Researcher: The target is a VapC family toxin from an actinomycete type II toxin-antitoxin system: MTTLVLDSEAMSVLARARGGRNPGAVLAALRAAVESDRPVVVPAAVLAELYRGGSHDQSVDSCLGAYTGIAVADTDRSLARRIGHLLAKAGRGSRDHVDATVVAVALRSSSAVIATADPDDLRDLADGLPSIKIEPV

The starting minibinder is: PPRKPVTPADKAVLKKYLALWDKEPYMGLLQTIREHARKYPDDPDVQQVVRIFRESLGIDIDIN

Here is the predicted structure of the unmutated complex.
Amino acid sequence: MTTLVLDSEAMSVLARARGGRNPGAVLAALRAAVESDRPVVVPAAVLAELYRGGSHDQSVDSCLGAYTGIAVADTDRSLARRIGHLLAKAGRGSRDHVDATVVAVALRSSSAVIATADPDDLRDLADGLPSIKIEPV
Amino acid sequence: PPRKPVTPADKAVLKKYLALWDKEPYMGLLQTIREHARKYPDDPDVQQVVRIFRESLGIDIDIN
């Protein structure tokens, strides 16, 4: 089953949406996936980019509470190793670790779609990985 | 107004279009729905998916 993996911007879009009209194509895909019980995963490292206290925490927590089907993927030792291998293969440093985490989480599924605002950077990290489709926002 | 719950029948329709989207290497979900609607305008799922998006997902989609 194809898993939808959220990067920071996709999660931010979902968390800030309050039923406004004509949300972008990313929000349409996110809401359809969540409401049809498709696996949706957000890496914990993505949440770390979004938690900033106050209303930011409330937005993230409210989104996760409203969409209990969104799974949070923690970075364990096995995932950390894969993250490091992806960065090394792409010649990237630790500054790109969140993007590499998104790709590493996507690799845990036989098929995954990554919703992202930065498709070029993720395509570089996902180069040669045919199980991953990148949906630009 | 509050969004209507997604029913099991609505979930089946959403799953159909998500499966079509999975097979599309270059199109997002909304374009996938539009292309299906263009090819099969009499499929009752076309009207149902527009209603689901509007009433349950809070998203107006243009399939024309």

Where do they meet?

Modeller: Mainly along a target helix, where Ala28, Ala29 and Ala32 form a nonpolar patch beside Arg31, Glu35 and Ser36. The site extends to target loop residues Thr2, Asp37 and Arg38, and strand residues Val113, Lys133 and Glu135. All structures and binding effects here are computed predictions, not measurements.

Researcher: The first mutant is Leu29Met/Ile59Lys. Binder Leu29 grazes the alanine patch, and Ile59 rests on target Ala28. Does it outperform the starting design?

Modeller: No, it is predicted to underperform by far. Met29 packs against target Ala29 and Lys59 against Ala28, which binder Leu30 leaves. A charge beside that nonpolar patch may be costly, though the methionine could also contribute.

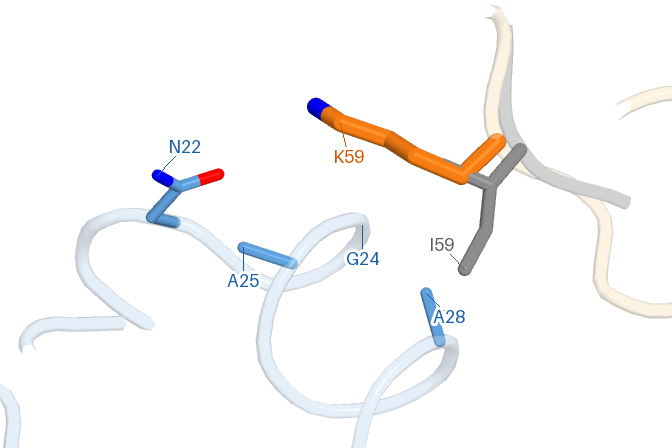
Ile59Lys near target Gly24, Ala25 and Ala28, with the old side chain overlaid in gray, the new one orange and target residues blue. The close-ups each come from a single predicted structure, whose polar contacts are dashed; the text follows the consensus of the predictions, so the two can differ.

Researcher: In Leu14Val/Glu24Asp/Phe53Arg/Leu57Lys, the original leucines and phenylalanine cover the target helix, and Glu24 has a backbone hydrogen bond with target Lys133. What is the modelled impact on binding strength?

Modeller: Predicted strength decreases sharply, and no reliable pose emerges. Putting two positive charges near target Arg31 in place of nonpolar packing is a plausible cause.

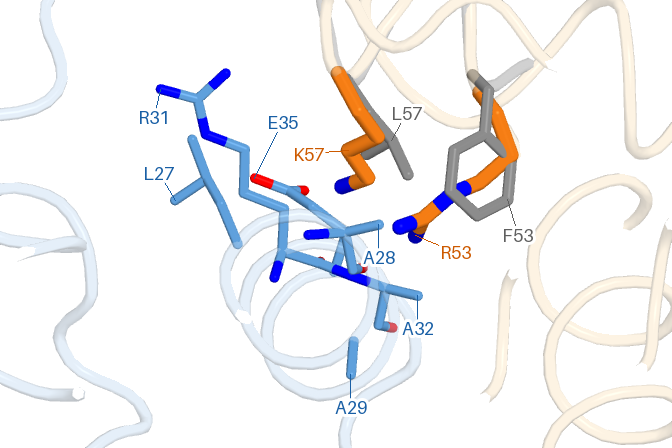
Leu57Lys and Phe53Arg on the earlier pose, near target Ala28, Arg31, Ala32 and Glu35.

Researcher: Binder Val6 lies against target Glu35, while Asp22 hydrogen-bonds to target Thr2 and forms a salt bridge with Arg38. Which way does computed affinity move with Val6Leu/Asp22Glu?

Modeller: Steeply downward in the prediction, with the placement uncertain. Both mutations keep their chemistry but add a carbon, so crowding is possible, but there are no dependable contacts to explain it.

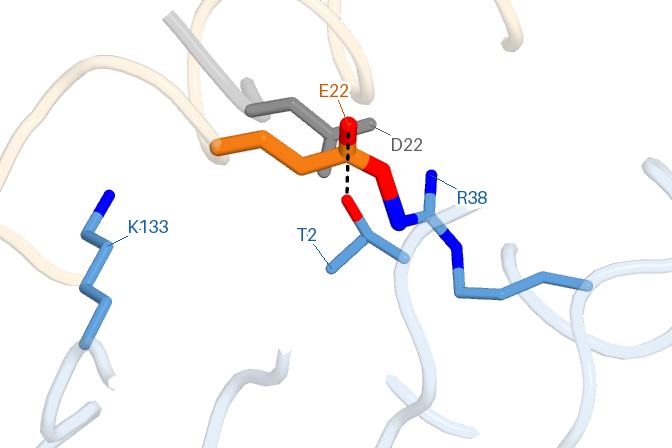
Asp22Glu with target Thr2, Arg38 and Lys133.

Researcher: Is the target predicted to be bound less tightly after Arg3Trp/Val6Asn/Leu18His/Ile59Gln? Binder Arg3 sits near the like-charged target Arg31, Val6 touches Glu35, Leu18 touches Ala32 and Arg38, and Ile59 touches Ala28.

Modeller: Yes, far less tightly, by prediction. The binder cannot be placed with confidence, perhaps because three nonpolar contact residues turn polar together.

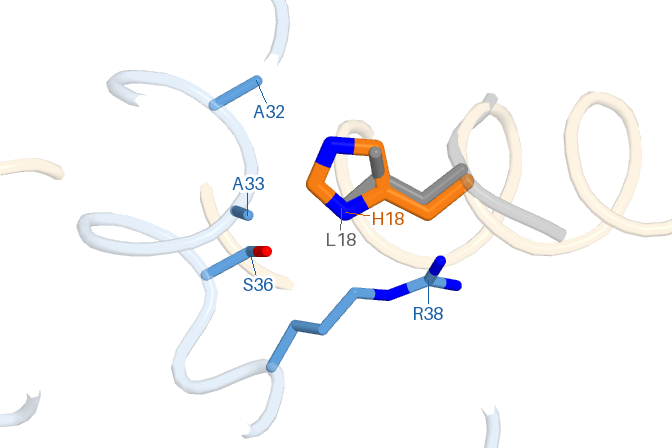
Leu18His on the earlier pose, near target Ala32, Ser36 and Arg38.

Researcher: In Tyr26Asn/Gly28Ser/Thr32Phe/Ala37Gly, binder Gly28 brushes target Glu135, and the other three have no steady contact. Does this outperform the running best?

Modeller: Yes, by a large predicted margin, so it replaces the start as the running best. Binder Asn26 and Met27 gain backbone hydrogen bonds with target Glu135, and Arg3 packs against Arg31, although Trp21 leaves target Ala29. Ser28 only skims the target, and Phe32 and Gly37 have no steady contact. The binder loop may sit better against the target strand, but no single mutation can take the credit.

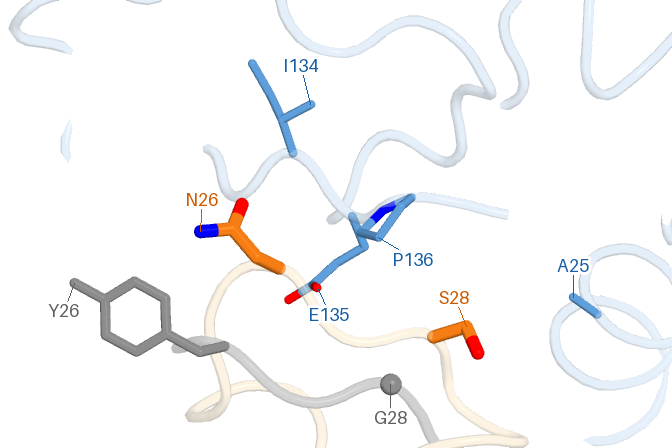
Tyr26Asn and Gly28Ser near target Ala25, Glu135 and Pro136.

Researcher: His36Thr/Val49Phe changes residues in the binder's second and third helices, neither in steady contact with the target. How is it expected to affect binding strength?

Modeller: Predicted strength increases, and both mutations are carried forward. Neither new residue makes steady contact, but binder Lys15 gains a salt bridge with target Asp37, Leu18 a backbone hydrogen bond with Arg38, and Trp21 packing against Lys133. The bonds from binder Asn26 and Met27 to Glu135 go. The benefit is presumably indirect, through how the helices settle together.

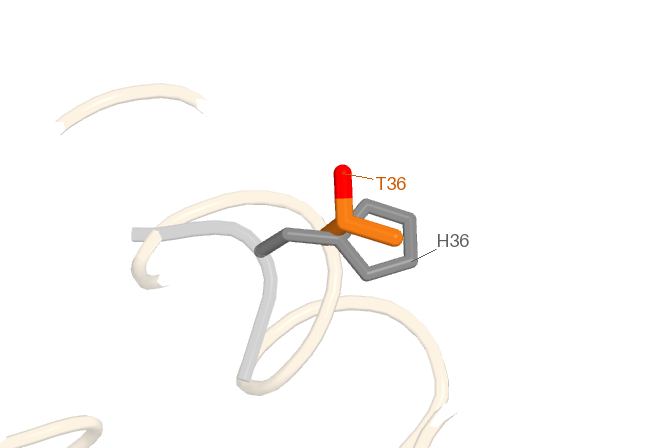
His36Thr, with no target residue close enough to be drawn.

Researcher: Binder Trp21 lies across target Val113, Lys133 and Glu135, and Leu29 now covers target Ala28 and Ala29. Where does predicted affinity go with Trp21Ser/Leu29Tyr?

Modeller: Modelled affinity goes far down. Ser21 hydrogen-bonds to target Lys133 and Tyr29 to Arg38, but the tryptophan's packing vanishes and binder Asp22 loses target Thr2. The new polar bonds probably cannot repay the loss of a broad ring surface.

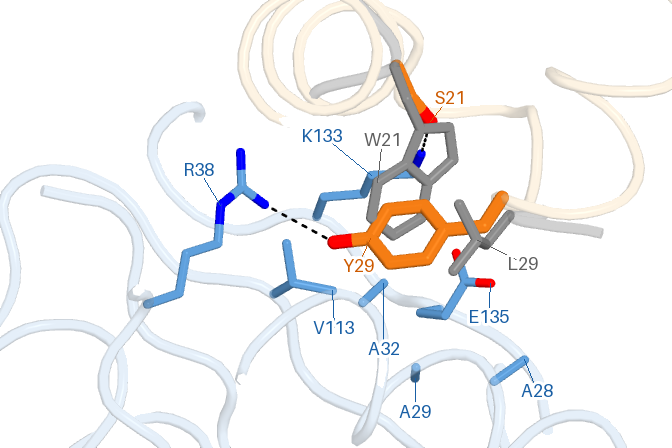
Leu29Tyr and Trp21Ser with target Ala29, Arg38, Val113, Lys133 and Glu135.

Researcher: Binder Asp22 holds target Thr2 and Arg38, and Phe53 now rests on target Ala32. Is modelled binding less tight after Asp22Glu/Phe53Ile?

Modeller: Yes, it is predicted to be less tight. Glu22 keeps the aspartate's partners, whereas Ile53 has no steady contact. Binder Leu18 and Trp21 also lose backbone hydrogen bonds, and Leu29 leaves target Ala29. Isoleucine may be too short to reach the patch.

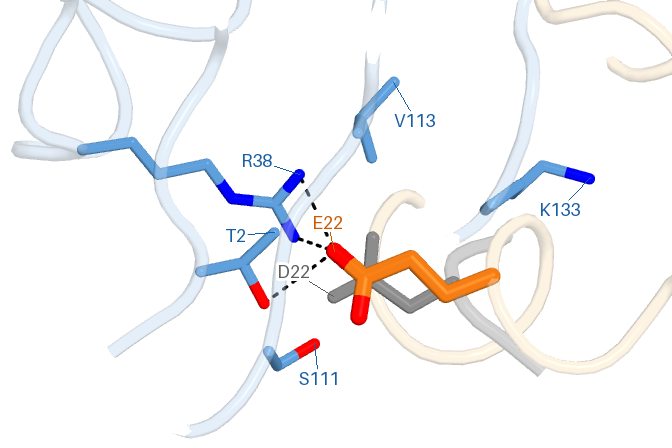
Asp22Glu among target Thr2, Arg38, Val113 and Lys133.

Researcher: Next is Arg3Gln/Lys11Arg/Lys15Asn/Leu57Asp. Both binder lysines pair with target Asp37, Arg3 touches Arg31, and Leu57 spans Arg31, Ala32 and Glu35. Does it beat the running best?

Modeller: No, it is expected to underperform. Gln3 still touches target Arg31, but Arg11 switches to Glu35, and Asn15 and Asp57 hardly reach the target. Losing both Asp37 salt bridges and the leucine's packing likely outweighs new backbone hydrogen bonds from binder Lys4 and Val6.

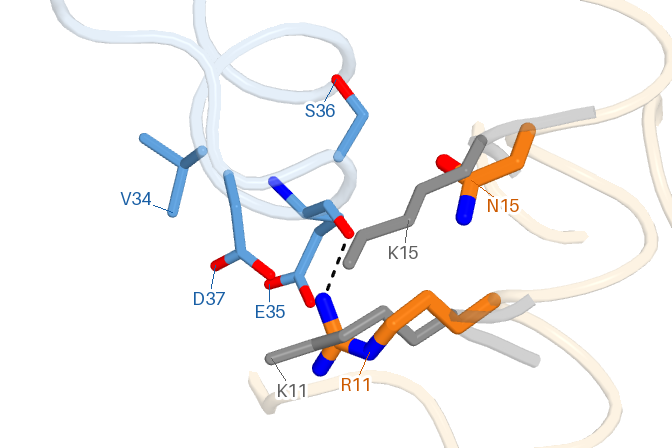
Lys11Arg and Lys15Asn beside target Glu35, Ser36 and Asp37.

Researcher: What does Arg3Asp/Asp22Thr/Ser28Asn/Ile59Leu do to predicted binding strength? Binder Arg3 meets target Arg31, Asp22 holds Thr2 and Arg38, Ser28 grazes Glu135, and Ile59 covers target Leu27 and Ala28.

Modeller: Computed strength decreases greatly, with no trustworthy pose. Threonine cannot form the salt bridge to target Arg38, which may matter, although three other mutations accompany it.

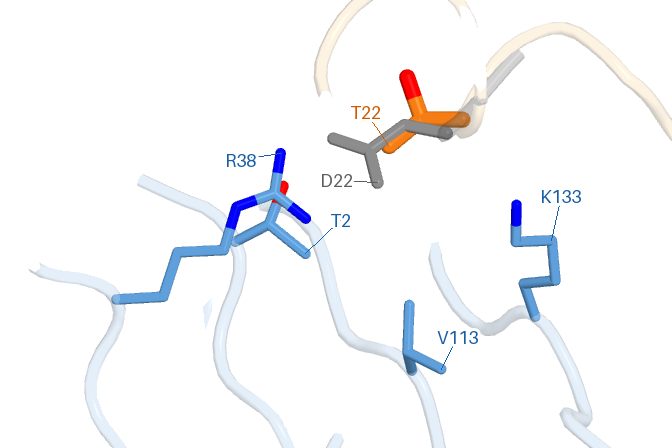
Asp22Thr on the earlier pose, near target Thr2 and Arg38.

Researcher: Leu14Val/Leu18Arg/Asp22Leu/Leu29Phe changes three leucines lining the target helix, plus the aspartate paired with target Arg38. Which direction does modelled affinity take?

Modeller: Sharply downward in the prediction, and the pose is unresolved. Target Arg38 would lose its acidic partner and face another arginine at binder position 18, so repulsion is a reasonable guess.

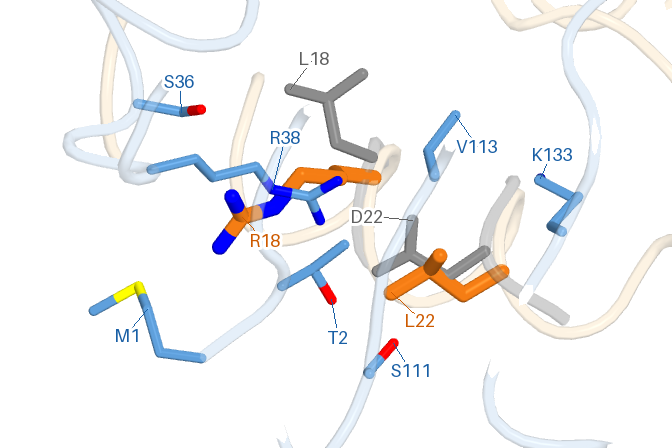
Asp22Leu and Leu18Arg on the earlier pose, near target Thr2, Ser36 and Arg38.

Researcher: In Lys15Glu/Asp22Leu/Leu29Phe/Phe53Asn, the first two original residues pair with target Asp37 and Arg38, and the others cover the alanine patch. Is the target expected to be held less tightly?

Modeller: Yes, much less tightly, as modelled, with no dependable placement. Removing both salt bridges, setting an acid near target Asp37 and offering Ala32 a polar neighbour could all contribute.

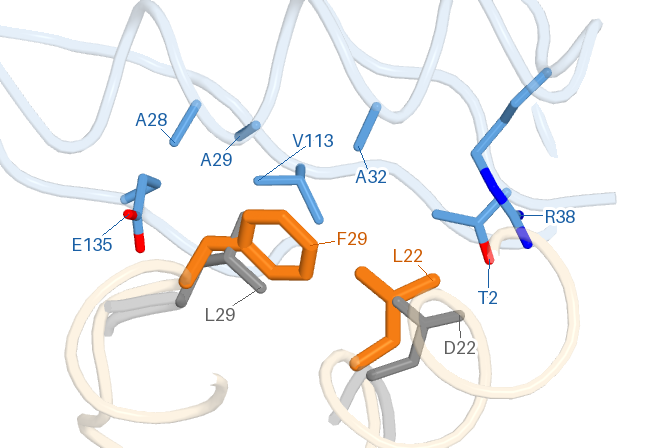
Leu29Phe and Asp22Leu with target Thr2, Ala28, Ala29 and Arg38.

Researcher: Does Arg3Gln/Val6Asp/Asp22Leu/Pro25Tyr outperform the running best? Binder Arg3 and Val6 touch target Arg31 and Glu35 respectively, Asp22 pairs with Arg38, and Pro25 skims Lys133.

Modeller: No, it is predicted to fall far short, and its pose is uncertain. Asp6 would put an acid beside target Glu35 while Leu22 gives up the salt bridge, so mismatched charges may be responsible.

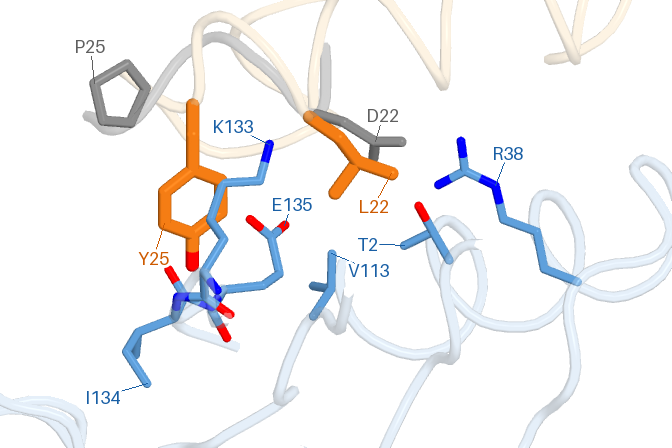
Asp22Leu and Pro25Tyr on the earlier pose, near target Thr2, Arg38 and Lys133.

Researcher: Leu14Arg/Leu18Pro/Leu29Tyr/Leu57Val replaces four leucines whose contacts stretch from target Ala28 to Arg38. What happens to computed binding strength?

Modeller: Predicted strength drops heavily, and no convincing complex forms. Much of the nonpolar face changes, and proline probably disrupts the binder's first helix because it lacks a backbone amide hydrogen.

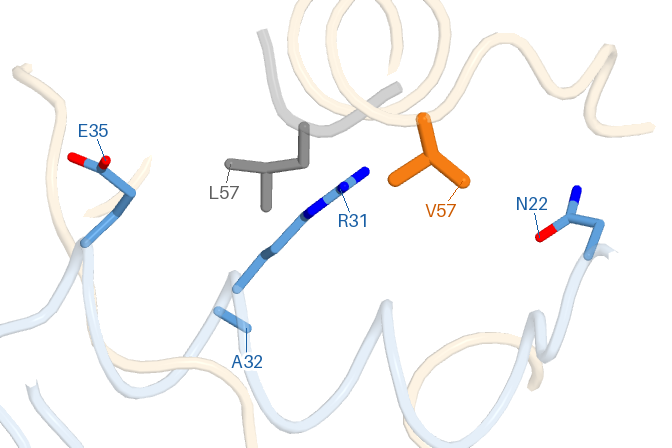
Leu57Val on the earlier pose, near target Arg31, Ala32 and Glu35.

Researcher: Binder Lys11 pairs with target Asp37, Leu14 touches Glu35 and Ser36, Trp21 covers the strand residues, and Glu24 now brushes Lys133. Which way is affinity expected to move with Lys11Thr/Leu14Val/Trp21Tyr/Glu24Phe?

Modeller: Far downward, by prediction, without a reliable pose. Three contact side chains shrink, and threonine and valine, branched close to the backbone, suit helices poorly. Either effect could be at work.

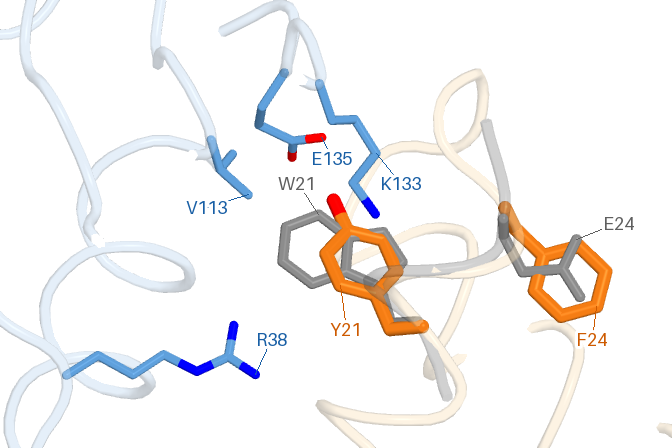
Trp21Tyr and Glu24Phe on the earlier pose, near target Val113, Lys133 and Glu135.

Researcher: Is predicted binding looser after Leu14Gly/Met27Tyr/Leu57Phe/Ile59Lys? Binder Met27 lightly touches target Lys133 and Glu135, and the other three lie on the target helix.

Modeller: Yes, it is expected to be far looser, and the placement is unclear. Glycine removes a packing side chain and may destabilize its helix. Lysine at binder position 59 again accompanies a large loss, though it never appears alone.

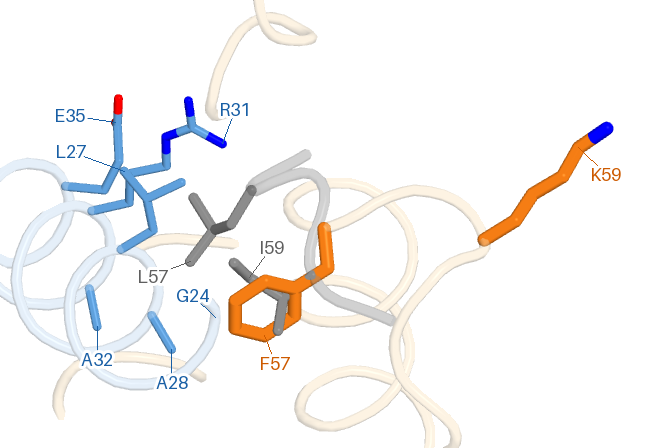
Leu57Phe and Ile59Lys on the earlier pose, near target Leu27, Ala28, Arg31 and Ala32.

Researcher: Binder Leu18 touches target Ala32 and Arg38, Glu24 grazes Lys133, Leu30 meets Ala25, and Phe53 meets Ala32. Does Leu18Gln/Glu24Gln/Leu30Ser/Phe53Trp outperform the running best?

Modeller: No, it underperforms by a wide predicted margin. Gln18 hydrogen-bonds to target Ser36, Gln24 makes a backbone bond with Lys133, and Trp53 covers Ala28 and Ala32. However, Ser30 leaves target Ala25, binder Lys11 trades Asp37 for Glu35, and Trp21 comes off Glu135. Polar contacts seem a poor substitute for the leucines' packing.

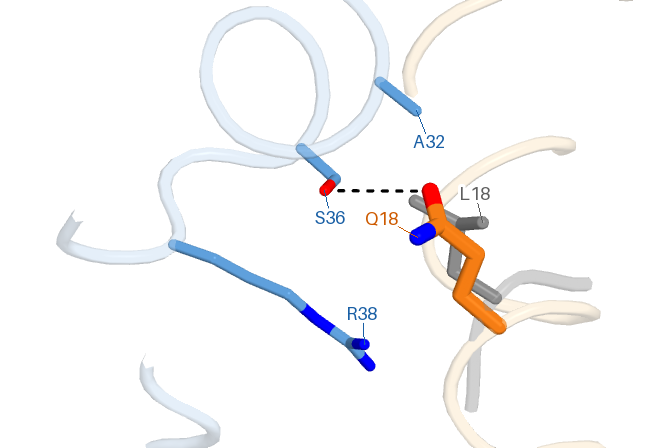
Leu18Gln with target Ala32, Ser36 and Arg38.

Researcher: In Pro5Lys/Lys15Ser/Asp22Glu/Phe49Leu, binder Lys15 and Asp22 pair with target Asp37 and Arg38, while the other two lack steady contacts. What is the computed impact on binding strength?

Modeller: Predicted strength is essentially unaffected, so the running best stays. Ser15 loses the salt bridge, and Glu22 keeps target Thr2 and Arg38. Unless effects cancel, Lys15 is dispensable and Glu22 tolerated. That suggests Val6Leu and Phe53Ile mattered in the earlier Asp22Glu mutants, though the backgrounds differ.

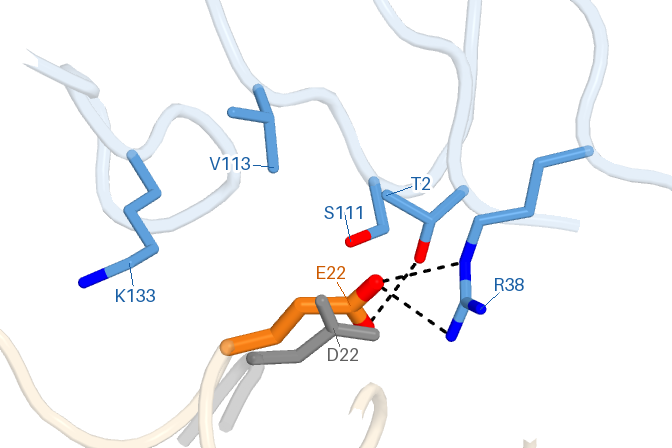
Asp22Glu beside target Thr2, Arg38, Ser111 and Lys133.

Researcher: Which design is best overall?

Modeller: The one carrying Tyr26Asn/Gly28Ser/Thr32Phe/His36Thr/Ala37Gly/Val49Phe, predicted to bind far better than the start, with a confidently modelled interface: PPRKPVTPADKAVLKKYLALWDKEPNMSLLQFIRETGRKYPDDPDVQQFVRIFRESLGIDIDIN

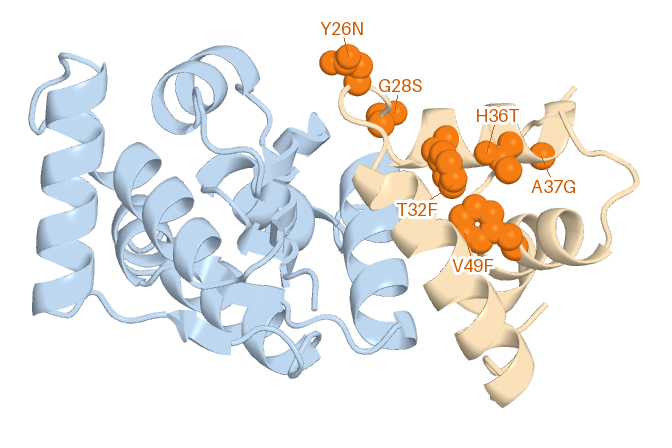
The final complex, with the target pale blue, the binder pale orange and side chains that differ from the start as orange spheres.

Researcher: What does this target want from a binder?

Modeller: The predictions favor nonpolar cover over the target helix, from binder Val6, Leu14, Leu18, Leu29, Leu30, Phe53, Leu57 and Ile59, and a broad aromatic, Trp21, across target Val113, Lys133 and Glu135. Around these, they favor an acid at binder position 22 for target Thr2 and Arg38, and Lys11 for target Asp37, with Lys15 apparently less important.

They disfavor charged, polar or shorter replacements on the nonpolar face, proline or glycine in the first helix, and loss of the acid at position 22. Every mutant combines mutations, so these individual preferences are inferences. The predicted gains come from keeping the main contact side chains while changing loop and helix positions that scarcely touch the target.